# A nanobody against a toxin-family protein from Methanomicrobiales, trial by trial

The target was the cytotoxic translational repressor of a toxin-antitoxin stability system from Methanomicrobiales.

Target sequence: MPYTVIWTEKALKNLKKLPRETAARIVAAVERTRANPLDHLHPLRGSPYFKLRVGNYRVILDLRKKAMIVYVIKVGKRENVYDRI

Starting nanobody sequence: EVQLVESGGGLVEAGGSLRLSCVASGLTLSKATMAWFRQVPGQEREFVSHISPILDRTYYADSVKGRFTISRDNAKNAMYLQMNELKPDDTAVYYCAAVKAYLTENVPESFFDFWGQGTQVTVSS

Modelled complex:
């Protein structure tokens, strides 16, 4: 059973600032992780969060294994997405 | 208080069309995933379609793809289901449903927090 993906309001705001084609690629990449999130997501050191690389962008995610939910926390370029994590 | 009110149901001949509406109060539809479900008495509710606030992506059950179109009018805080080429098998009570969480895929019925009262669609052969 694949995980349910839930996008937070912050992540949605991040996505809306991007060109539509870029946003679509990021959404598609996140959707591809649903069946096996641990195969695609990399843990962030010192945090309960995970990351997914999409070109020059990074997606920060909270994986809730018991509930089978992946929360998308924020999206940003690699050089600044980790600020204030 | 959140209210969802469906309208537009009725009796139609097979091959005909109907347009369902769902108007919301107490909830801003542009920030919600909105869905249509349908139910035949004695059966479980069946997913029909939903529209996500993420890129306004739409999703359809296989049984309605190509015949039904979901849409949203943010100015009217309303969601619509255009149903074309109706078949007797489309006969059901249609429910509008909503959830504040931003979702991009087919969402289990149990995730929807708000439901309308339903509108009957009857397709005669």
């Amino acid at each position: 059973m694949p995980y349910t993906v839930i996008w937070t309001e912050k992540a949605l705001k991040n996505l809306k600032k991007l060109p539509r084609e870029t946003a679509a690629r990021i959404v598609a990449a996140v959707e591809r992780t649903r069946a096996n999130p641990l195969d695609h997501l990399h843990p962030l050191r010192g945090s309960p969060y995970f990351k997914l690389r999409v070109g020059n962008y990074r997606v920060i995610l909270d994986l809730r294994k018991k509930a089978m939910i992946v929360y998308v926390i924020k999206v940003g370029k690699r050089e600044n997405v980790y600020d204030r994590i | 208080e959140v209210q969802l009110v469906e309208s537009g149901g009725g009796l139609v001949e097979a091959g005909g069309s109907l347009r369902l509406s769902c108007v919301a109060s107490g909830l801003t539809l542009s920030k919600a995933t909105m869905a249509w479900f349908r139910q035949v008495p004695g059966q479980e509710r069946e997913f029909v379609s939903h529209i996500s606030p993420i890129l306004d992506r739409t999703y359809y059950a296989d049984s309605v793809k190509g015949r039904f179109t979901i849409s949203r009018d943010n100015a009217k805080n309303a969601m619509y289901l255009q149903m074309n080429e109706l078949k007797p098998d489309d006969t059901a009570v249609y429910y509008c449903a909503a959830v504040k969480a931003y979702l991009t895929e087919n969402v289990p019925e149990s995730f929807f927090d708000f439901w309308g009262q339903g509108t009957q669609v009857t397709v005669s052969s």

Every structure and every effect on binding described here came from a structure prediction model; they are presumably reasonable guesses, and nothing was measured.

## Trial 1: Leu55Asp

We begin in the binder's second CDR loop, CDR2, with residues counted straight along the chain. In the starting design, our first reference, Leu55 packed on the target's Ala23 and Ala24, and its backbone hydrogen bonded to the target's Arg20. The swap put a short, negatively charged side chain there.

Leu55Asp was predicted to impair binding, so the starting design stayed the reference. The model did not settle on a reliable placement for the variant, so its new contacts can't be read. A likely reason is that a charged group is a poor partner for two alanines, even with an arginine nearby.

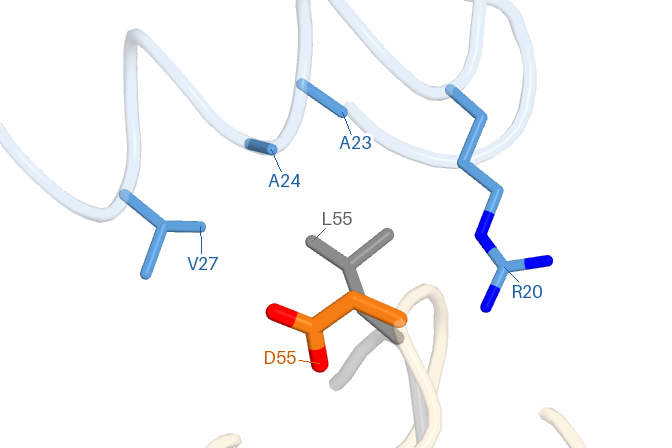
Close-up of Leu55Asp, with the old side chain in gray, the new one in orange and the target's Arg20, Ala23, Ala24 and Val27 in blue. These views use one predicted model apiece and draw its polar contacts as dashes; the description keeps to bonds found in a majority of the models.

## Trial 2: Tyr102Arg + Thr104Met

Now to the long third loop, CDR3. Tyr102 packed on the target's Trp7, Thr8, Glu9 and Leu12, and shared a backbone-to-backbone hydrogen bond with Trp7. Two positions on, Thr104 packed on the target's Glu31 and hydrogen bonded to it. The swaps brought in a positive charge at 102 and a greasy side chain at 104.

The pair came out behind the reference in the prediction, and neither swap was kept. Again the modelled pose was too uncertain to show what the new residues touched. Methionine cannot replace threonine's side-chain hydrogen bonding, which may have contributed, but the two effects can't be separated.

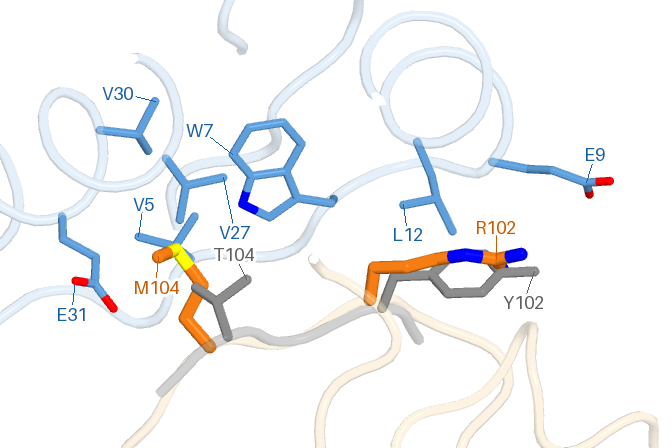
Close-up of Tyr102Arg and Thr104Met, with the target's Val5, Trp7, Glu9, Leu12, Val27, Val30 and Glu31.

## Trial 3: Ala101Arg

Next door in CDR3, Ala101 made only marginal contact with the target's Ile6. This single swap replaced a tiny side chain with a long, positively charged one.

Ala101Arg was predicted to be strongly advantageous, and it became part of the reference. In the model, Arg101 packed on Ile6. The longer side chain probably helped by covering more of that isoleucine, though one added contact hardly accounts for so large a gain.

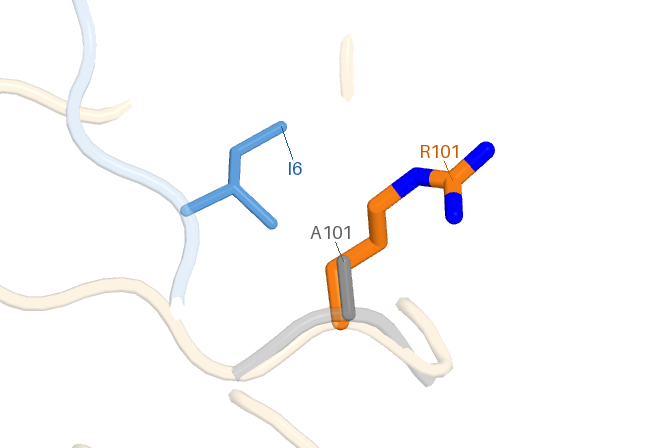
Close-up of Ala101Arg beside the target's Ile6.

## Trial 4: Tyr102Leu + Leu103Asn

With Arg101 in place, two neighbors changed together. Tyr102 still held the target's Trp7, Thr8, Glu9 and Leu12, along with its backbone bond to Trp7. Leu103 packed on the target's Ile6. One swap removed an aromatic ring, and the other put a polar side chain in a greasy spot.

The pair ranked far lower than the reference, which stayed as it was. Leu102 kept the backbone bond and the packing on Trp7, Glu9 and Leu12, but lost Thr8. Asn103 made only glancing contact with Thr4, Val5 and Ile6. New packing elsewhere, from Leu55 to Val27 and from Glu105 to Arg34, did not make up for it. Polar asparagine probably suited Ile6 poorly, although the loss can't be assigned to either swap alone.

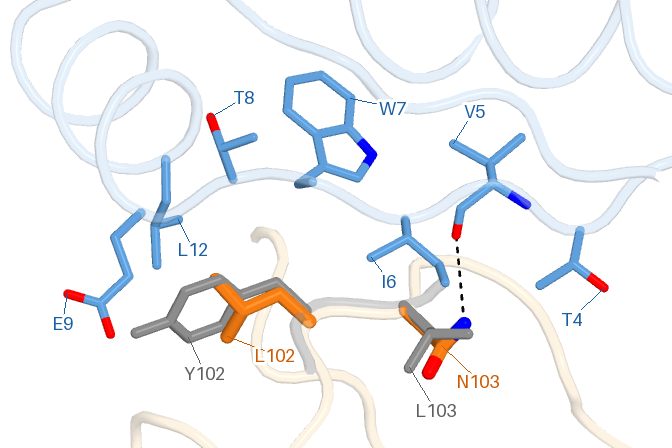
Close-up of Tyr102Leu and Leu103Asn, with the target's Thr4, Val5, Ile6, Trp7, Thr8, Glu9 and Leu12.

## Trial 5: Pro53Ser + Arg57Phe

Back in CDR2, Pro53 sat at the edge of the interface, only just reaching the target's Leu12. Arg57 packed on the target's Val27. The swaps placed a small polar residue at 53 and a large aromatic one at 57.

Together they were predicted to destabilize the complex badly, and the reference did not change. The model gave no dependable position for either new side chain. Phenylalanine against a valine is not an obvious mismatch, so the contacts leave this result unexplained.

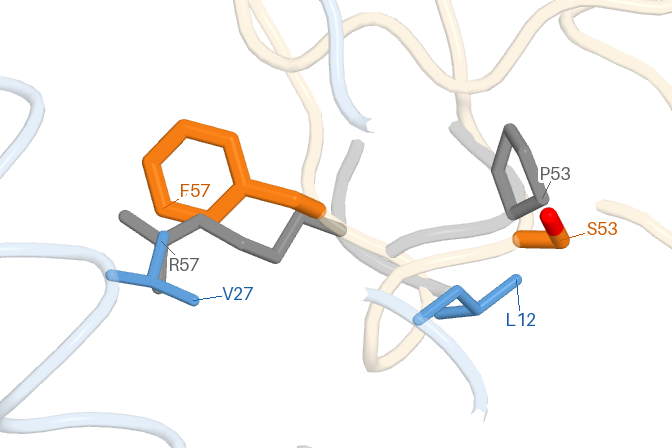
Close-up of Pro53Ser and Arg57Phe, with the target's Leu12 and Val27.

## Trial 6: Lys100Arg + Phe111Leu

This trial touched both ends of CDR3. Lys100 had no lasting contact with the target, while Phe111 packed on the target's Thr4 and Ile69. The first swap kept the positive charge; the second traded an aromatic side chain for a smaller, still greasy one.

The pair was predicted to improve binding, and both swaps joined Ala101Arg in the reference. Arg100 still lacked a lasting contact, and Leu111 packed on Thr4 alone. The interface had lost a contact, if anything, so the contacts do not explain the gain, nor do they show which swap mattered.

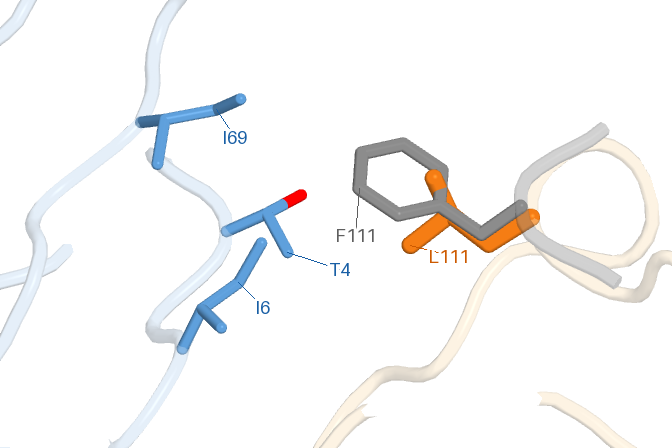
Close-up of Phe111Leu, with the target's Thr4, Ile6 and Ile69.

## Trial 7: Leu55Tyr + Asp56Ser

Leu55 came up again, still packed on the target's Ala23 and Ala24 with its backbone bonded to Arg20. Its neighbor Asp56 had no lasting contact. The swaps offered a bulky aromatic at 55 and a small, uncharged residue at 56.

In the prediction the pair fell far behind the reference, and neither swap was carried forward. Where the new side chains would rest remained unclear. Tyrosine may simply be too large for a place where leucine met two small alanines, though serine's share is unknown.

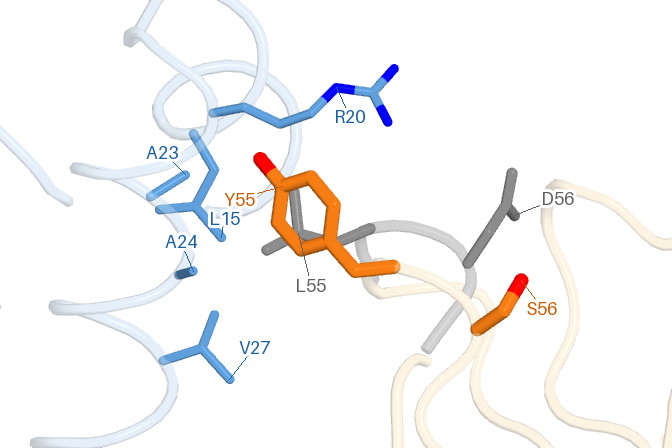
Close-up of Leu55Tyr and Asp56Ser, with the target's Leu15, Arg20, Ala23, Ala24 and Val27.

## Trial 8: Ile54Val + Arg57Leu

On either side of that pair, Ile54 packed on the target's Trp7 and Leu12, and Arg57 packed on Val27. One swap trimmed a greasy side chain slightly. The other replaced a charged residue with a greasy one.

This combination was predicted to stabilize the complex, and both swaps entered the reference. Val54 kept Trp7 and Leu12, and Leu57 kept Val27. An uncharged leucine may be a more natural partner for valine than arginine was, but the trial does not isolate that effect.

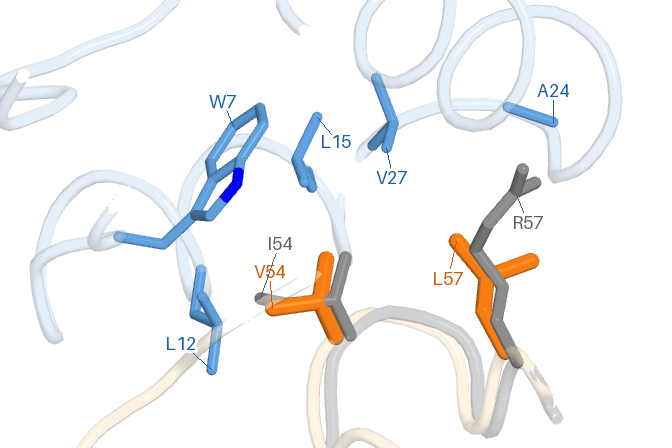
Close-up of Ile54Val and Arg57Leu, with the target's Trp7, Leu12, Leu15, Ala24 and Val27.

## Trial 9: Tyr102His + Leu103Tyr

In the updated reference, Tyr102 had its earlier contacts plus a hydrogen bond with the target's Glu9. Leu103 packed on Ile6. The swaps put a smaller, more polar ring at 102 and a larger ring at 103.

The pair was predicted to be damaging, and the reference held. His102 kept the backbone bond to Trp7, and its side chain added another to Trp7's backbone, but contact with Thr8 and the bond with Glu9 were gone. Tyr103 packed on both Thr4 and Ile6. Meanwhile, Thr104 lost its packing on Trp7 and Glu31. Those losses may have outweighed the gains.

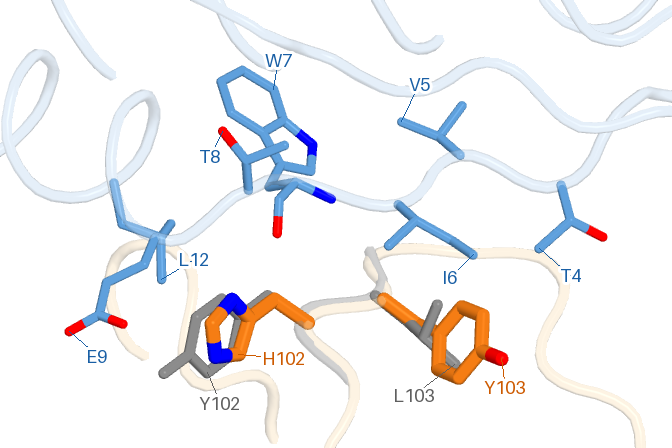
Close-up of Tyr102His and Leu103Tyr, with the target's Thr4, Val5, Ile6, Trp7, Thr8, Glu9 and Leu12.

## Trial 10: Glu105Lys

Glu105, also in CDR3, packed on the target's Glu31, and its backbone hydrogen bonded to that residue. The side chain therefore brought a negative charge close to another. This swap reversed the binder's charge.

Glu105Lys was predicted to be tolerated, with essentially no change, and the reference kept Glu105. Lys105 retained both the backbone bond and the packing. Removing the like charges might have been expected to help, and the contacts don't say why it didn't.

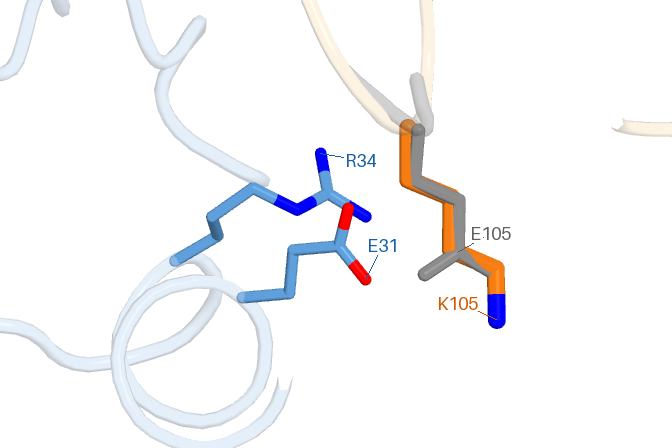
Close-up of Glu105Lys, with the target's Glu31 and Arg34.

## Trial 11: Val54Gly + Pro108Ser

Val54 packed on the target's Trp7 and Leu12, while Pro108, late in CDR3, only grazed Thr4. Glycine removed the side chain at 54, and serine replaced the proline at 108.

The two together were predicted to impair binding severely; Val54 and Pro108 stayed. No trustworthy pose emerged for the variant. Glycine has no side chain to cover Trp7 and Leu12, which is a plausible cause, with the proline change as a possible contributor.

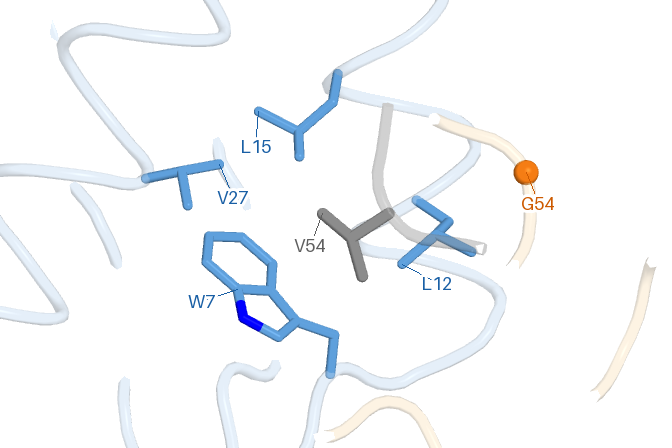
Close-up of Val54Gly, laid onto the earlier design's pose, with the target's Trp7, Leu12, Leu15 and Val27.

## Trial 12: Val54Phe + Pro108Leu

The same two positions changed again, this time toward larger, greasy side chains. Val54 began on Trp7 and Leu12, and Pro108 was still at the margin near Thr4.

The pair ranked far below the reference and was dropped. Phe54 packed on Leu12, Leu15, Lys16 and Ala23, with its backbone bonded to Arg20, but it no longer packed on Trp7. Leu108 just reached Met1. Tyr102 lost Thr8 and all its listed contact with Glu9. The bulk at 54 may have disturbed the fit elsewhere, trading one set of contacts for another.

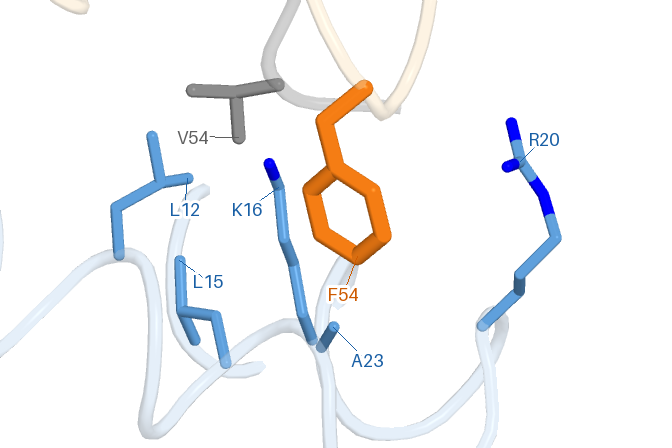
Close-up of Val54Phe, with the old binder laid onto the new pose and the target's Leu12, Leu15, Lys16, Arg20 and Ala23.

## Trial 13: Tyr102Val + Leu111Phe

Tyr102 packed on the target's Trp7, Thr8, Glu9 and Leu12 and hydrogen bonded with Trp7 and Glu9. Leu111 packed on Thr4. The swaps put a small greasy residue at 102 and returned phenylalanine to 111.

Binding was predicted to be much weaker, so the reference kept Tyr102 and Leu111. Val102 held the backbone bond and packed on Trp7 and Leu12, but lost Thr8 and Glu9. Phe111 regained Ile69 alongside Thr4. Elsewhere, Val54 lost Leu12 and Glu105 lost its packing on Glu31. Valine is smaller than tyrosine and has no side-chain hydroxyl, which fits the lost contacts.

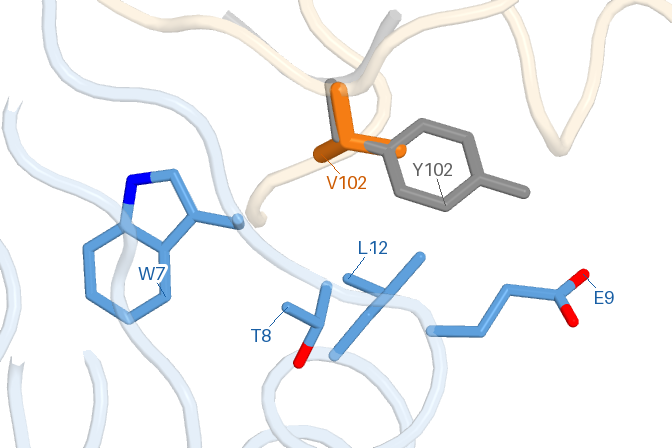
Close-up of Tyr102Val, with the target's Trp7, Thr8, Glu9 and Leu12.

## Trial 14: Asp56Gly

Asp56, in CDR2, had no lasting contact with the target. This single swap removed its charged side chain altogether.

In the prediction it came out level with the reference, which kept Asp56. Gly56 had no lasting contact either, which fits a position that contributes little directly.

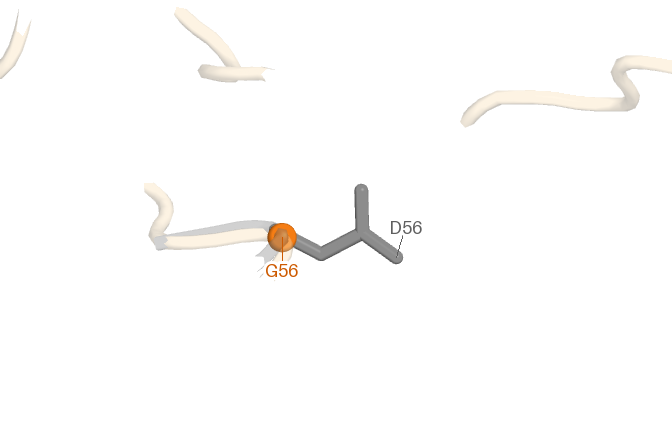
Close-up of Asp56Gly, where no target residue is close enough to be drawn.

## Trial 15: Val54Trp + Asn106Tyr

Val54 still covered Trp7 and Leu12. Asn106, in CDR3, packed on the target's Arg34. Both swaps introduced large aromatic side chains.

The pair was predicted to be highly damaging, leaving the reference untouched. Trp54 packed on Leu12, Leu15, Lys16 and Ala23, with a backbone bond to Arg20, but gave up Trp7. Tyr106 had only marginal contact with Met1, Pro2 and Arg34. Leu55 lost Ala24, and Tyr102 lost Thr8 and its bond with Glu9. Excess size at 54 is again a reasonable suspect, though not an isolated one.

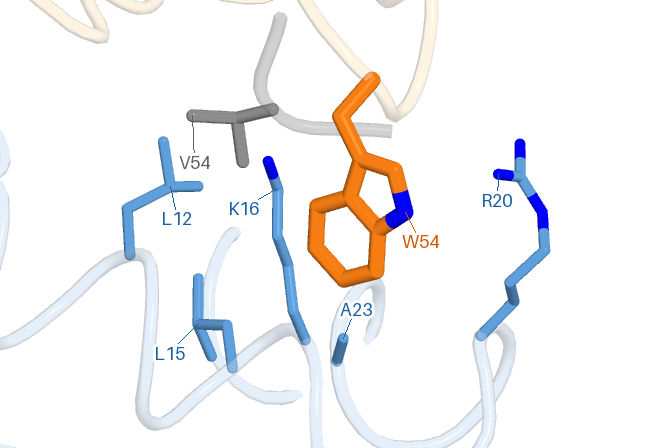
Close-up of Val54Trp, with the old binder laid onto the new pose and the target's Leu12, Leu15, Lys16, Arg20 and Ala23.

## Trial 16: Leu103Phe + Glu105Gly

Leu103 packed on the target's Ile6. Glu105 packed on Glu31, close to its like charge, with a backbone bond to the same residue. The swaps gave 103 an aromatic ring and stripped 105 of its side chain.

The pair ranked higher than the reference, and both swaps were adopted. Phe103 packed on Thr4 as well as Ile6. Gly105 kept the backbone bond to Glu31, and Thr104 gained a backbone-to-backbone bond with Val5. Wider greasy cover from Phe103 and the loss of a like charge may both have helped; the trial cannot divide the credit.

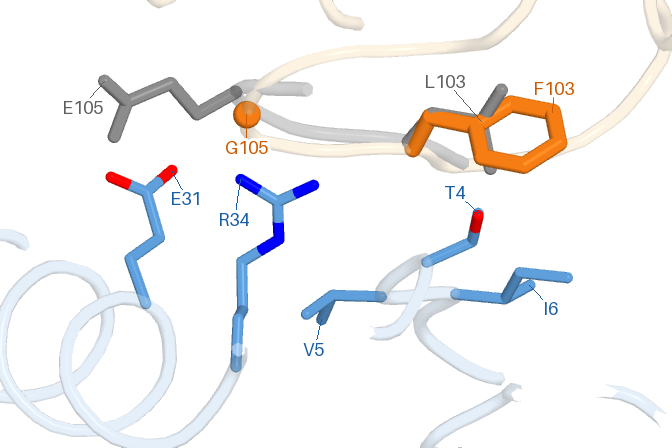
Close-up of Leu103Phe and Glu105Gly, with the target's Thr4, Val5, Ile6, Glu31 and Arg34.

## The final design

The last reference was the overall best, predicted to bind far better than the start. It carried Ile54Val, Arg57Leu, Lys100Arg, Ala101Arg, Leu103Phe, Glu105Gly and Phe111Leu.

Final nanobody sequence: EVQLVESGGGLVEAGGSLRLSCVASGLTLSKATMAWFRQVPGQEREFVSHISPVLDLTYYADSVKGRFTISRDNAKNAMYLQMNELKPDDTAVYYCAAVRRYFTGNVPESLFDFWGQGTQVTVSS

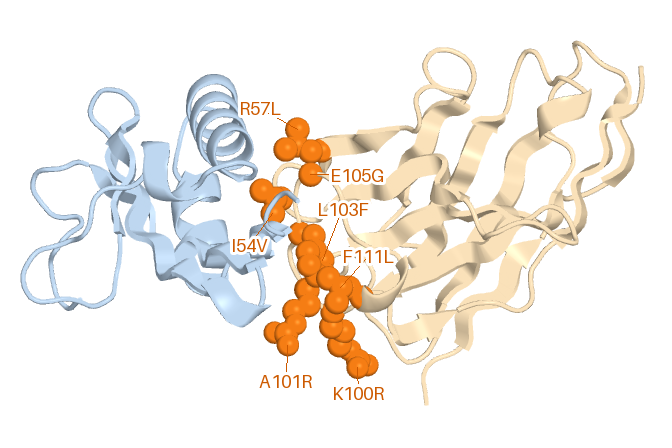
The whole final complex, with the target in pale blue, the binder in pale orange and the side chains that differ from the start as orange spheres.

## What this target wants from a binder

The predictions favored a mostly greasy CDR2 surface. Position 54 needed a modest, branched side chain against Trp7 and Leu12: valine served, while glycine, phenylalanine and tryptophan all appeared in pairs that lost heavily. Position 55 favored leucine against Ala23 and Ala24. Aspartate alone was worse there, and tyrosine failed in a pair. At 57, leucine on Val27 belonged to a successful pair.

In CDR3, the predictions favored keeping Tyr102, which met Trp7, Thr8, Glu9 and Leu12. Arginine, leucine, histidine and valine all lost there, though always alongside another swap. Arginine at 101 has the clearest support, since it was tested alone. Position 103 seemed to want a greasy side chain near Ile6. Phenylalanine came with a gain and asparagine with a heavy loss, but tyrosine's losing pair warns that an aromatic ring is not enough by itself.

Thr104 was best left alone, given its contacts with Trp7, Val27 and Glu31. At 105, the backbone bond to Glu31 survived every swap, so the side chain looked negotiable. Asp56 was similarly tolerant of glycine.

What to avoid, then, is charge against the alanines, too much bulk or none at all at 54, and the loss of Tyr102. Where swaps came in pairs, those lessons remain suggestions until each is tested alone.